# Editing an antibody against a MoaD/ThiS family protein

Our target is a MoaD/ThiS family protein from Alphaproteobacteria: MARVIFYGRLADRAGRERRAPVAGQGETLRHFLTRMAGDDAELAAMLSGQGINFAVNDSIAPPETVIGDADEIAVMPPFSGG

Our starting antibody Fv, numbered sequentially along each chain (H: marks heavy, L: light, and target residues have no prefix): VH: QVQLQESGPGLVKPSETLSLTCTVSGGSIDGGIPAWGWIRQPPGKGLEWIGSILYTGNANYNPSLKSRVTISVDTSKNQFSLKMNSMTAADTAVYYCAREQIRLDRERYYAYPDTTDYWGQGTLVTVSS VL: QSALTQPPSVSGAPGQRVAISCTGSSANIGAGYYVHWYQQLPRTAPKLLIYGNNKRASGVPDRFSGSQSGTSASLVITGLQPEDEADYFCQSADSSLNALVFGTGTKVTVL

Structure prediction before any mutation:
Amino acid sequence: MARVIFYGRLADRAGRERRAPVAGQGETLRHFLTRMAGDDAELAAMLSGQGINFAVNDSIAPPETVIGDADEIAVMPPFSGG
Amino acid sequence: QVQLQESGPGLVKPSETLSLTCTVSGGSIDGGIPAWGWIRQPPGKGLEWIGSILYTGNANYNPSLKSRVTISVDTSKNQFSLKMNSMTAADTAVYYCAREQIRLDRERYYAYPDTTDYWGQGTLVTVSS
Amino acid sequence: QSALTQPPSVSGAPGQRVAISCTGSSANIGAGYYVHWYQQLPRTAPKLLIYGNNKRASGVPDRFSGSQSGTSASLVITGLQPEDEADYFCQSADSSLNALVFGTGTKVTVL
């Protein structure tokens, strides 16, 4: 299962970590995150929001990046006040 | 060795737009986790962070400058750029491009631009009529 | 007003110890963001000196050391050398400004 780590204020809504299986070959990060959010429309909107950044295995990655079950995904907000 | 070099005009008229480009060599702008930043220093004064951009195109800006600053990236040229509108005499400064490392703190779940480990030589921009 | 305040200048004779304070707040150093230090020699770009509060960058002599406590940080130079005459800036992230912030800068003079 791929490991998703949420940083900053995202952790307050999504929790700090989630795990989910990748849906076979060629699944993009965008599709994976939408599917991981499931029926939680607020979470899905937050993950697709402007200014959200991603890293896959400690490398900055666009949402079109193809991922796999061994990957660690960081979801990072823009900077914001505390 | 990553190297950064600023280019652009050294003189800008009041109310006009500054346009600077930073060329990255010795490394790829789309590698790893860095952010690519702009910092300025008025003559004889301290350093002011302007903003930074990820190679994916997402930028963060100093709130005091955000309304007139745009940072952009061109991965095909291994470059990133600064535009700053409505220049005044107070904007006269040495402008540096720089590389910022992103820290993923897994103990506190903080993610932020952290160290500034490579700096360009700087380019003086004078705002004068 | 800068979010990180440093003394404008400090001085010492060769071989002496000088210390540079960096005073922040609960929005930056006090929130657990690391403090970094940069040395700027005359007419040059800054370069990374100390990172992660207390780690020396590559090639930095061990007479430079950093520390952090509460909302403040300190850079200490022991065995002061003439080549240490420079401006020194601290840096931290600041959650309230949504920005990286630099300290006000300290000129070190070697007497």
């Amino acid at each position: 299962m791929a490991r998703v780590i949420f940083y900053g204020r995202l952790a307050d809504r999504a929790g700090r970590e989630r795990r989910a299986p990748v849906a076979g070959q060629g699944e993009t990060l965008r599709h994976f995150l939408t599917r991981m959010a499931g029926d939680d429309a607020e979470l899905a909107a937050m993950l697709s929001g402007q200014g959200i950044n991603f890293a896959v295995n400690d490398s900055i990655a666009p949402p079109e990046t193809v991922i796999g079950d061994a990957d660690e995904i960081a979801v990072m907000p823009p900077f914001s006040g505390g | 060795q990553v190297q950064l070099q600023e280019s652009g005009p050294g003189l800008v008229k009041p109310s006009e737009t500054l346009s600077l480009t930073c060329t990255v060599s010795g490394g790829s702008i789309d590698g790893g986790i860095p952010a690519w930043g702009w910092i300025r220093q008025p003559p004889g004064k301290g350093l002011e962070w302007i903003g930074s951009i990820l190679y994916t195109g997402n930028a963060n800006y100093n709130p005091s400058l955000k309304s007139r600053v745009t940072i952009s990236v061109d991965t095909s040229k291994n470059q990133f750029s600064l535009k700053m509108n409505s220049m005044t005499a107070a904007d006269t400064a040495v402008y540096y491009c720089a590389r910022e490392q992103i820290r993923l703190d897994r103990e506190r779940y903080y993610a932020y631009p952290d160290t500034t480990d490579y700096w360009g030589q700087g380019t003086l921009v004078t705002v004068s009529s | 007003q800068s979010a990180l305040t440093q003394p404008p200048s400090v001085s010492g004779a060769p071989g002496q110890r000088v210390a540079i304070s960096c005073t922040g707040s609960s929005a930056n150093i006090g929130a657990g963001y690391y403090v970094h230090w940069y040395q700027q020699l005359p007419r040059t770009a800054p370069k990374l000196l100390i990172y992660g509060n207390n780690k020396r960058a590559s090639g930095v002599p061990d007479r430079f050391s950093g520390s952090q406590s509460g909302t403040s940080a300190s850079l200490v130079i022991t065995g002061l050398q003439p080549e240490d005459e420079a401006d020194y800036f601290c840096q931290s992230a600041d959650s309230s400004l949504n920005a990286l912030v630099f300290g006000t800068g300290t000129k070190v003079t070697v007497l």

Nothing here has been tested at the bench; every structure and every effect on binding is a model's prediction.

## Trial 1

We begin with H:N58S + H:N60D in CDR-H2, and the pair ranks better than the start. The serine keeps a hydrogen bond to N53 but gives up the one to I52's backbone. Where H:N60 only grazed the target, H:D60 settles against P78, F79 and S80, hydrogen bonding to the F79 and S80 backbone and the S80 side chain. A carboxylate is a good acceptor, which may suit this loop. We keep both edits.

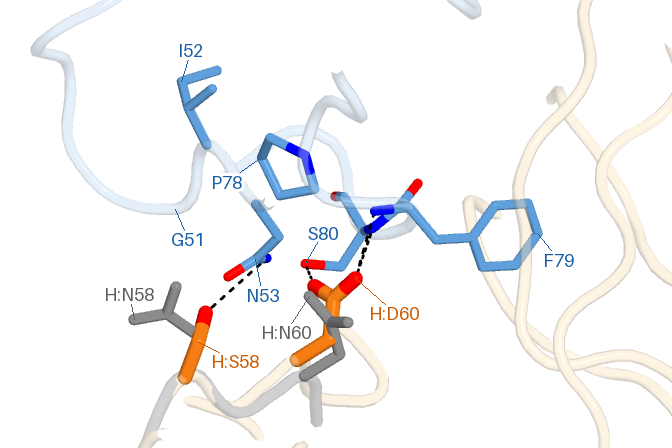
H:N58S + H:N60D near N53 and P78 to S80, with old side chains gray, new ones orange and target residues blue. These views use one predicted model apiece and draw its polar contacts as dashes; some don't hold up in repeat predictions, and the text doesn't count them.

## Trial 2

H:G32S + H:Y109G ranks far worse than the best design so far. In CDR-H3, glycine preserves the backbone hydrogen bond to G8, but the ring that lay against I5, Y7 and R16 is gone. In CDR-H1, H:S32 loses its backbone bond to I60. Either loss could matter, and we drop the pair.

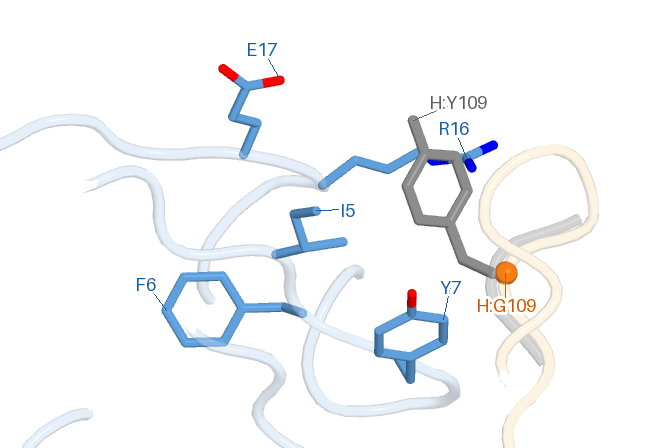
H:Y109G, with I5, Y7 and R16.

## Trial 3

For H:Y109K + H:Y110H + H:P113E + L:N98V, the predicted effect is negative. The antibody repositions, and H:H110 takes over the contacts with I5, R16 and G8 while H:K109 moves to G82. H:E113 lets go of F79, plausibly because a charge suits that ring poorly, and L:V98 leaves S80.

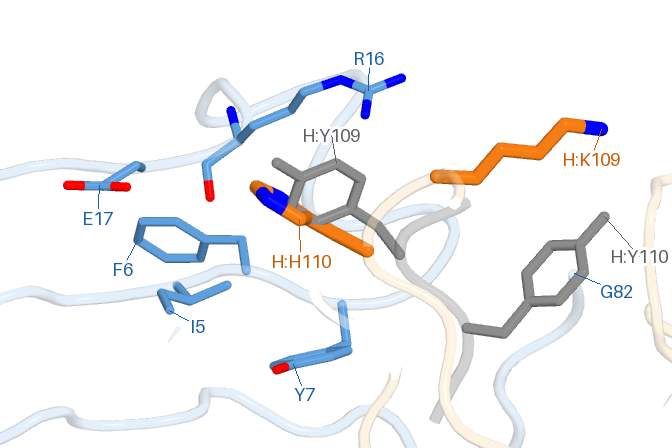
H:Y109K + H:Y110H, with I5, Y7, R16 and G82.

## Trial 4

With H:P113L alone, the modelled interaction gets stronger. Both side chains touch F79, but leucine is larger and more flexible, so it may fit the ring better. H:I102 now reaches F79 too, while H:Y112 and L:A93 withdraw. We carry the leucine forward.

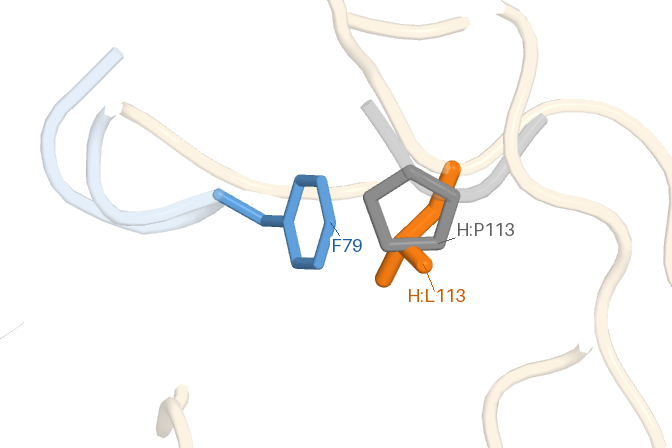
H:P113L beside F79.

## Trial 5

H:S58G + H:A111D is far less likely to bind, by the model. Glycine forfeits the hydrogen bond to N53. H:A111 was nestled against Y7 and M76, a largely nonpolar spot where a carboxylate is probably costly, and H:D111 only brushes Y7. The antibody moves, and H:Y109 loses I5 and G8.

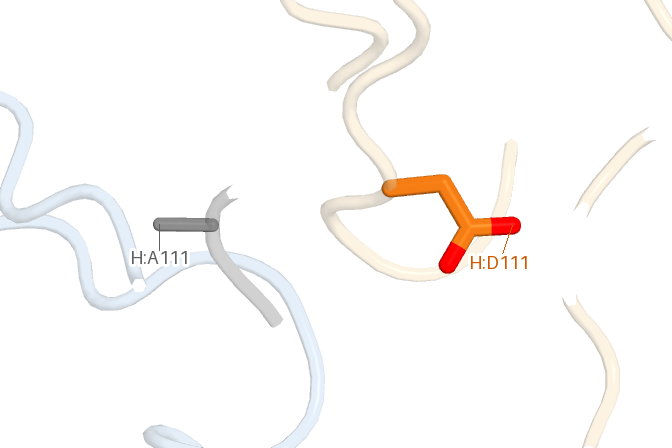
H:A111D, with the old binder laid onto the new pose and no target residue close enough to draw.

## Trial 6

Next comes H:L54Y, which ranks far worse. H:L54 sat against N53 and I60; with tyrosine, the model cannot place the antibody reliably. We have no new contacts to read, but the ring may simply be too big for this space.

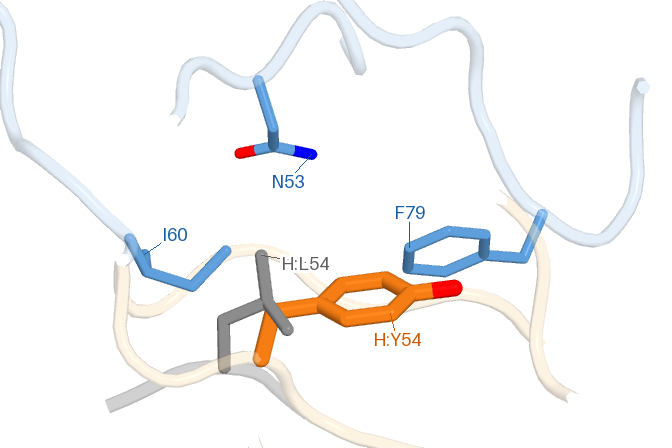
H:L54Y laid onto the earlier design's pose, with N53, I60 and F79.

## Trial 7

The predicted effect of H:Y112P is strongly negative. The tyrosine hardly met F79, whereas proline touches Y7, M76 and P77, so the new contacts don't explain the result. Notice the neighbours, though: H:A111 loses Y7 and H:I102 loses F79. Proline restricts the backbone and may distort CDR-H3.

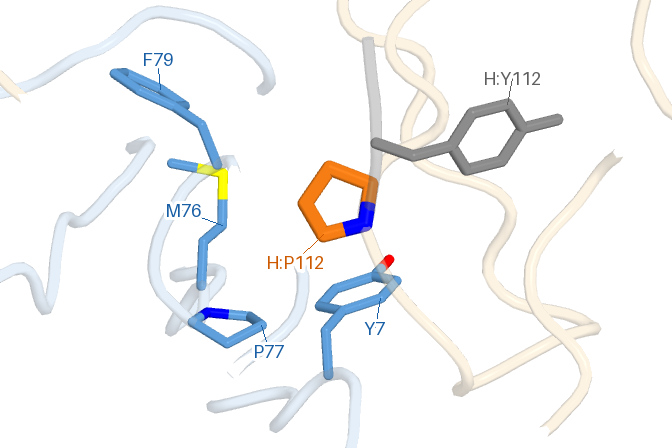
H:Y112P, with Y7, M76, P77 and F79.

## Trial 8

With H:D60N + H:E100L + H:R103Y + H:L113I, the modelled interaction gets weaker. H:100 and H:103 make no lasting target contact before or after, and H:I113 still meets F79. The visible loss is at H:60, where asparagine holds F79 but releases P78 and S80. That hints at a preference for aspartate without isolating it.

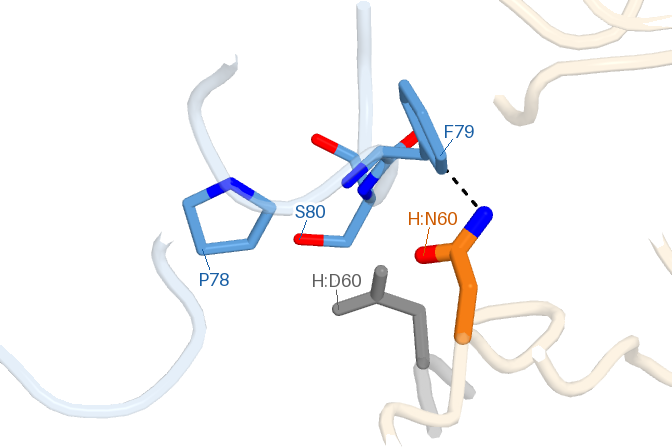
H:D60N, with P78, F79 and S80.

## Trial 9

H:Y55K + H:S58L + H:Y112N + H:L113H ranks much worse. H:Y55 both rested against I60 and hydrogen bonded to its backbone; lysine just skims it. H:L58 touches N53, but its side chain cannot hydrogen bond. H:N112 stays marginal, H:H113 abandons F79, and the antibody sits differently. Several anchors go at once, so we cannot single one out.

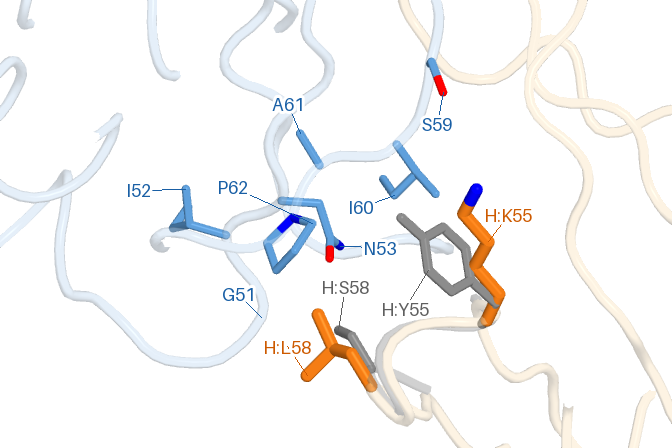
H:Y55K + H:S58L, with N53, S59 and I60.

## Trial 10

H:I33L + H:Y110E + L:Y34N + L:N98G is more likely to bind, by the model. H:L33 keeps the contacts with D58 and I60, H:E110 remains peripheral, and L:34 stays off the target. In CDR-L3, L:G98 trades contact with S80 and G81 for a backbone hydrogen bond to S80, perhaps because glycine allows a closer approach. The credit belongs to the set, and we keep all four.

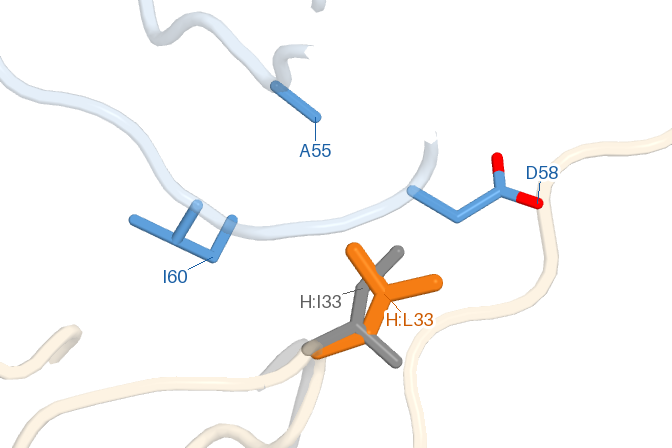
H:I33L, with A55, D58 and I60.

## Trial 11

H:D60N + H:L113P + H:T116I + L:G98N ranks worse than the best design so far. Three of these edits restore starting residues around F79 and S80. H:N60 retains only its contact with F79, and L:N98 loses the backbone bond to S80. H:P113 still touches F79, and H:116 stays clear of the target. Losing those hydrogen bonds is a plausible cause.

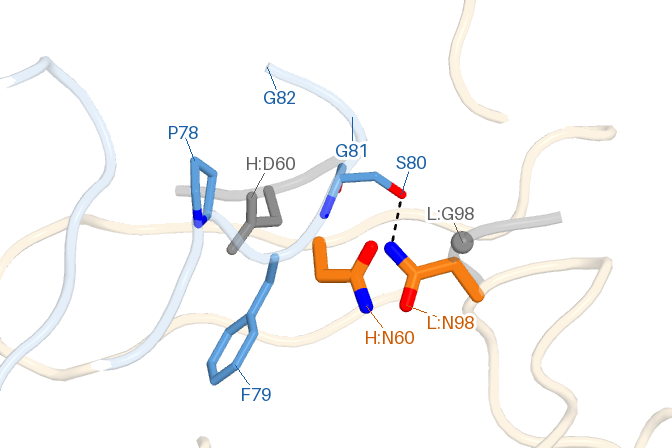
H:D60N + L:G98N, with P78 to G82.

## Trial 12

The modelled interaction gets much weaker with H:G32S + H:I102V + H:Y109R + H:T116M. This time H:S32 keeps its bond to I60, but the shorter H:V102 reaches only F79, losing I60. H:R109 gives up I5 and E17 and brings a positive charge beside R16, which probably repels it. H:M116 stays out of the interface.

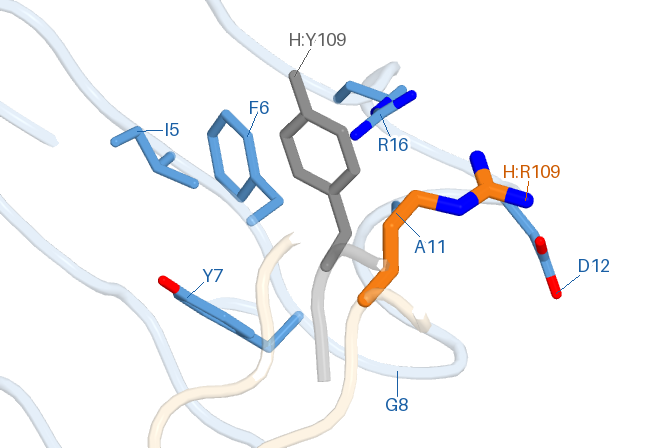
H:Y109R, with I5, G8 and R16.

## Trial 13

For H:G32R + H:Y55W + H:T56L + H:L113I, the predicted effect is heavily negative. H:R32 adds a hydrogen bond to N57's backbone, and H:W55 and H:L56 spread across I60 to P62. But tryptophan lacks the tyrosine's hydroxyl, and that position's bond to I60 disappears. H:L54 slips off I60, H:D60 loses its bond to F79, and H:I113 scarcely reaches that ring. The extra bulk may displace better contacts.

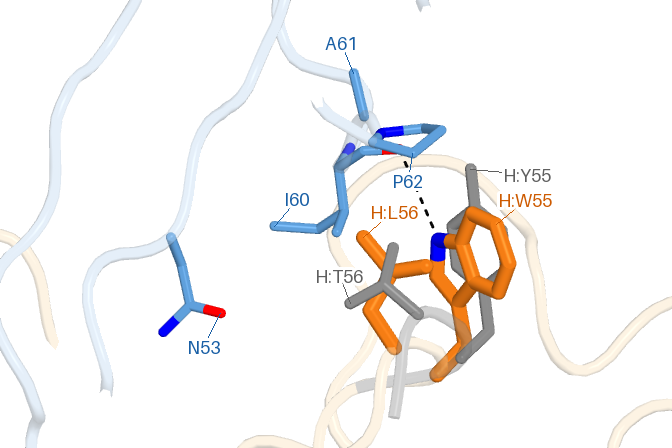
H:Y55W + H:T56L, with I60, A61 and P62.

## Trial 14

By the model, H:G32S + H:L33I + H:Y55D + H:E110S is less likely to bind. H:I33 and H:S110 behave much like the residues they replace. However, H:S32 loses the backbone bond to I60, and H:D55 leaves the target altogether. H:I102 also releases I60, so a looser hold on that residue is our likeliest explanation.

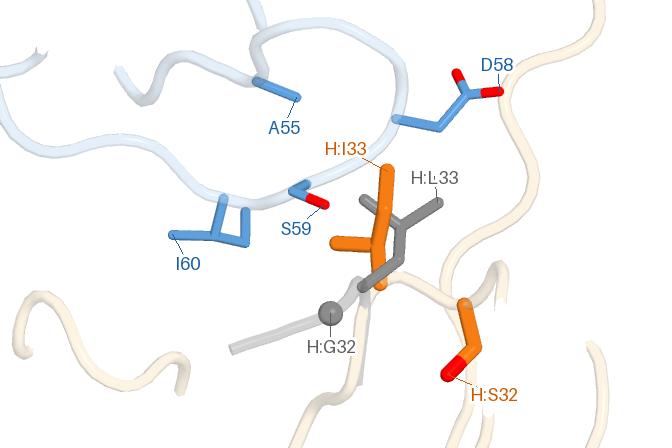
H:G32S + H:L33I, with D58, S59 and I60.

## Trial 15

H:G32S + H:Y109E ranks far worse. H:S32 keeps its bond to I60 and adds one to D58's backbone, while H:E109 forms a salt bridge with R16. However, H:109 loses I5 and E17, and H:R106 leaves its salt bridge with D58 and approaches the like-charged R3. A new charge pair apparently cannot replace the tyrosine's broad fit, though the serine may share the blame.

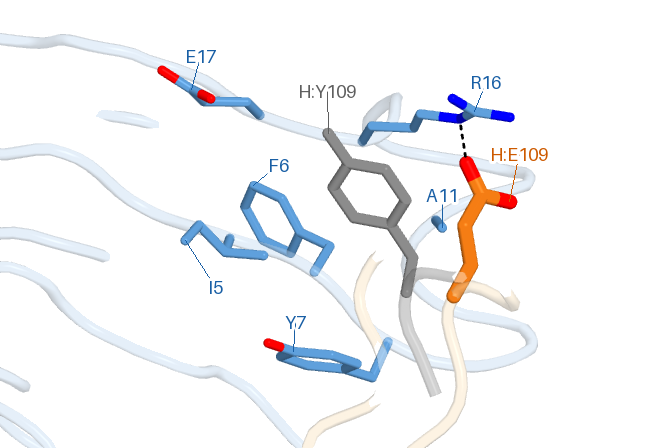
H:Y109E, with I5, R16 and E17.

## Trial 16

With H:L54H + H:D60M + H:I102D + H:Y109S, the predicted effect is sharply negative, and no trustworthy complex emerges. These edits put polar groups where H:L54 and H:I102 met I60, remove the carboxylate beside F79, and strip the ring from beside I5. Any of them could contribute.

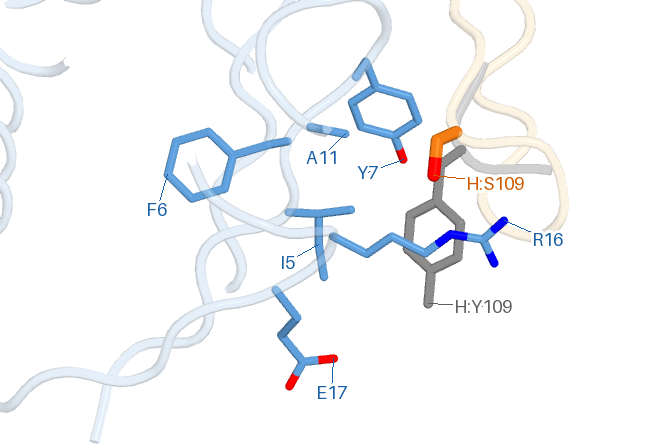
H:Y109S, with I5, R16 and E17.

## Trial 17

H:G31K ranks about the same as the best design so far. Neither residue at this CDR-H1 position holds any consistent contact with the target, which may be why the change is tolerated. H:I102 loses I60 and H:R106 nears R3, with little net effect. We keep the glycine.

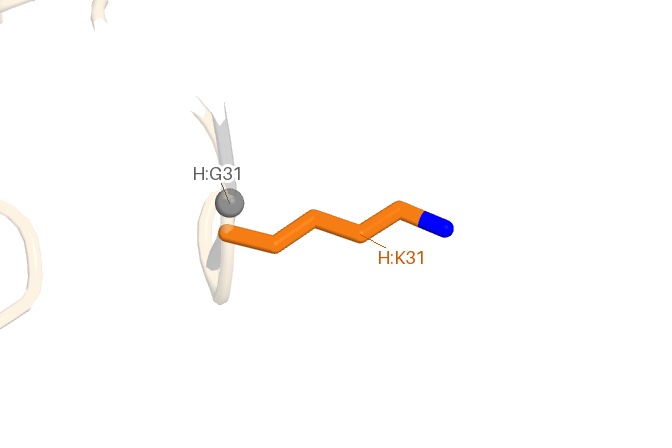
H:G31K, with no target residue close enough to draw.

## What this target wants

The best design overall comes from trial 10 and carries H:I33L + H:N58S + H:N60D + H:Y110E + H:P113L + L:Y34N + L:N98G. It ranks far better than the start, and the model is confident in its interface.

Here is its sequence: VH: QVQLQESGPGLVKPSETLSLTCTVSGGSIDGGLPAWGWIRQPPGKGLEWIGSILYTGSADYNPSLKSRVTISVDTSKNQFSLKMNSMTAADTAVYYCAREQIRLDRERYEAYLDTTDYWGQGTLVTVSS VL: QSALTQPPSVSGAPGQRVAISCTGSSANIGAGYNVHWYQQLPRTAPKLLIYGNNKRASGVPDRFSGSQSGTSASLVITGLQPEDEADYFCQSADSSLGALVFGTGTKVTVL

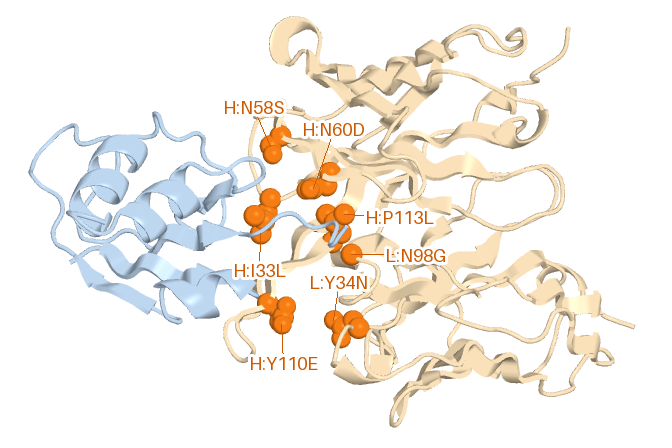
The whole final complex, with the target pale blue, the binder pale orange and side chains that differ from the start as orange spheres.

Around F79 and S80, the predictions favor nonpolar contact backed by hydrogen bonds: H:L113 and H:I102 against the ring, H:D60 accepting a bond from the loop's backbone, and L:G98 pairing with S80. Of these choices, only the leucine was tested alone.

Around I60, they favor aliphatic side chains at H:33 and H:54, the ring and hydroxyl of H:Y55, and the backbone bond from H:G32. Nearby, small polar H:S58 bonds to N53, and H:T56 meets P62.

On the face around Y7, they favor tyrosine at H:109, covering I5, R16 and E17, with nonpolar H:L104 and small H:A111 against Y7 and M76. H:R106 supplies a positive charge for D58 and E72. Every variant replacing H:Y109 ranks worse, though always alongside other edits; H:L104 and H:R106 were never varied.

Finally, the predictions argue most directly against tyrosine at H:54 and proline at H:112, and more tentatively against charges at H:55, H:111 and H:113. Be wary of adding contacts at the expense of these anchors: several variants do just that and are predicted to bind less well.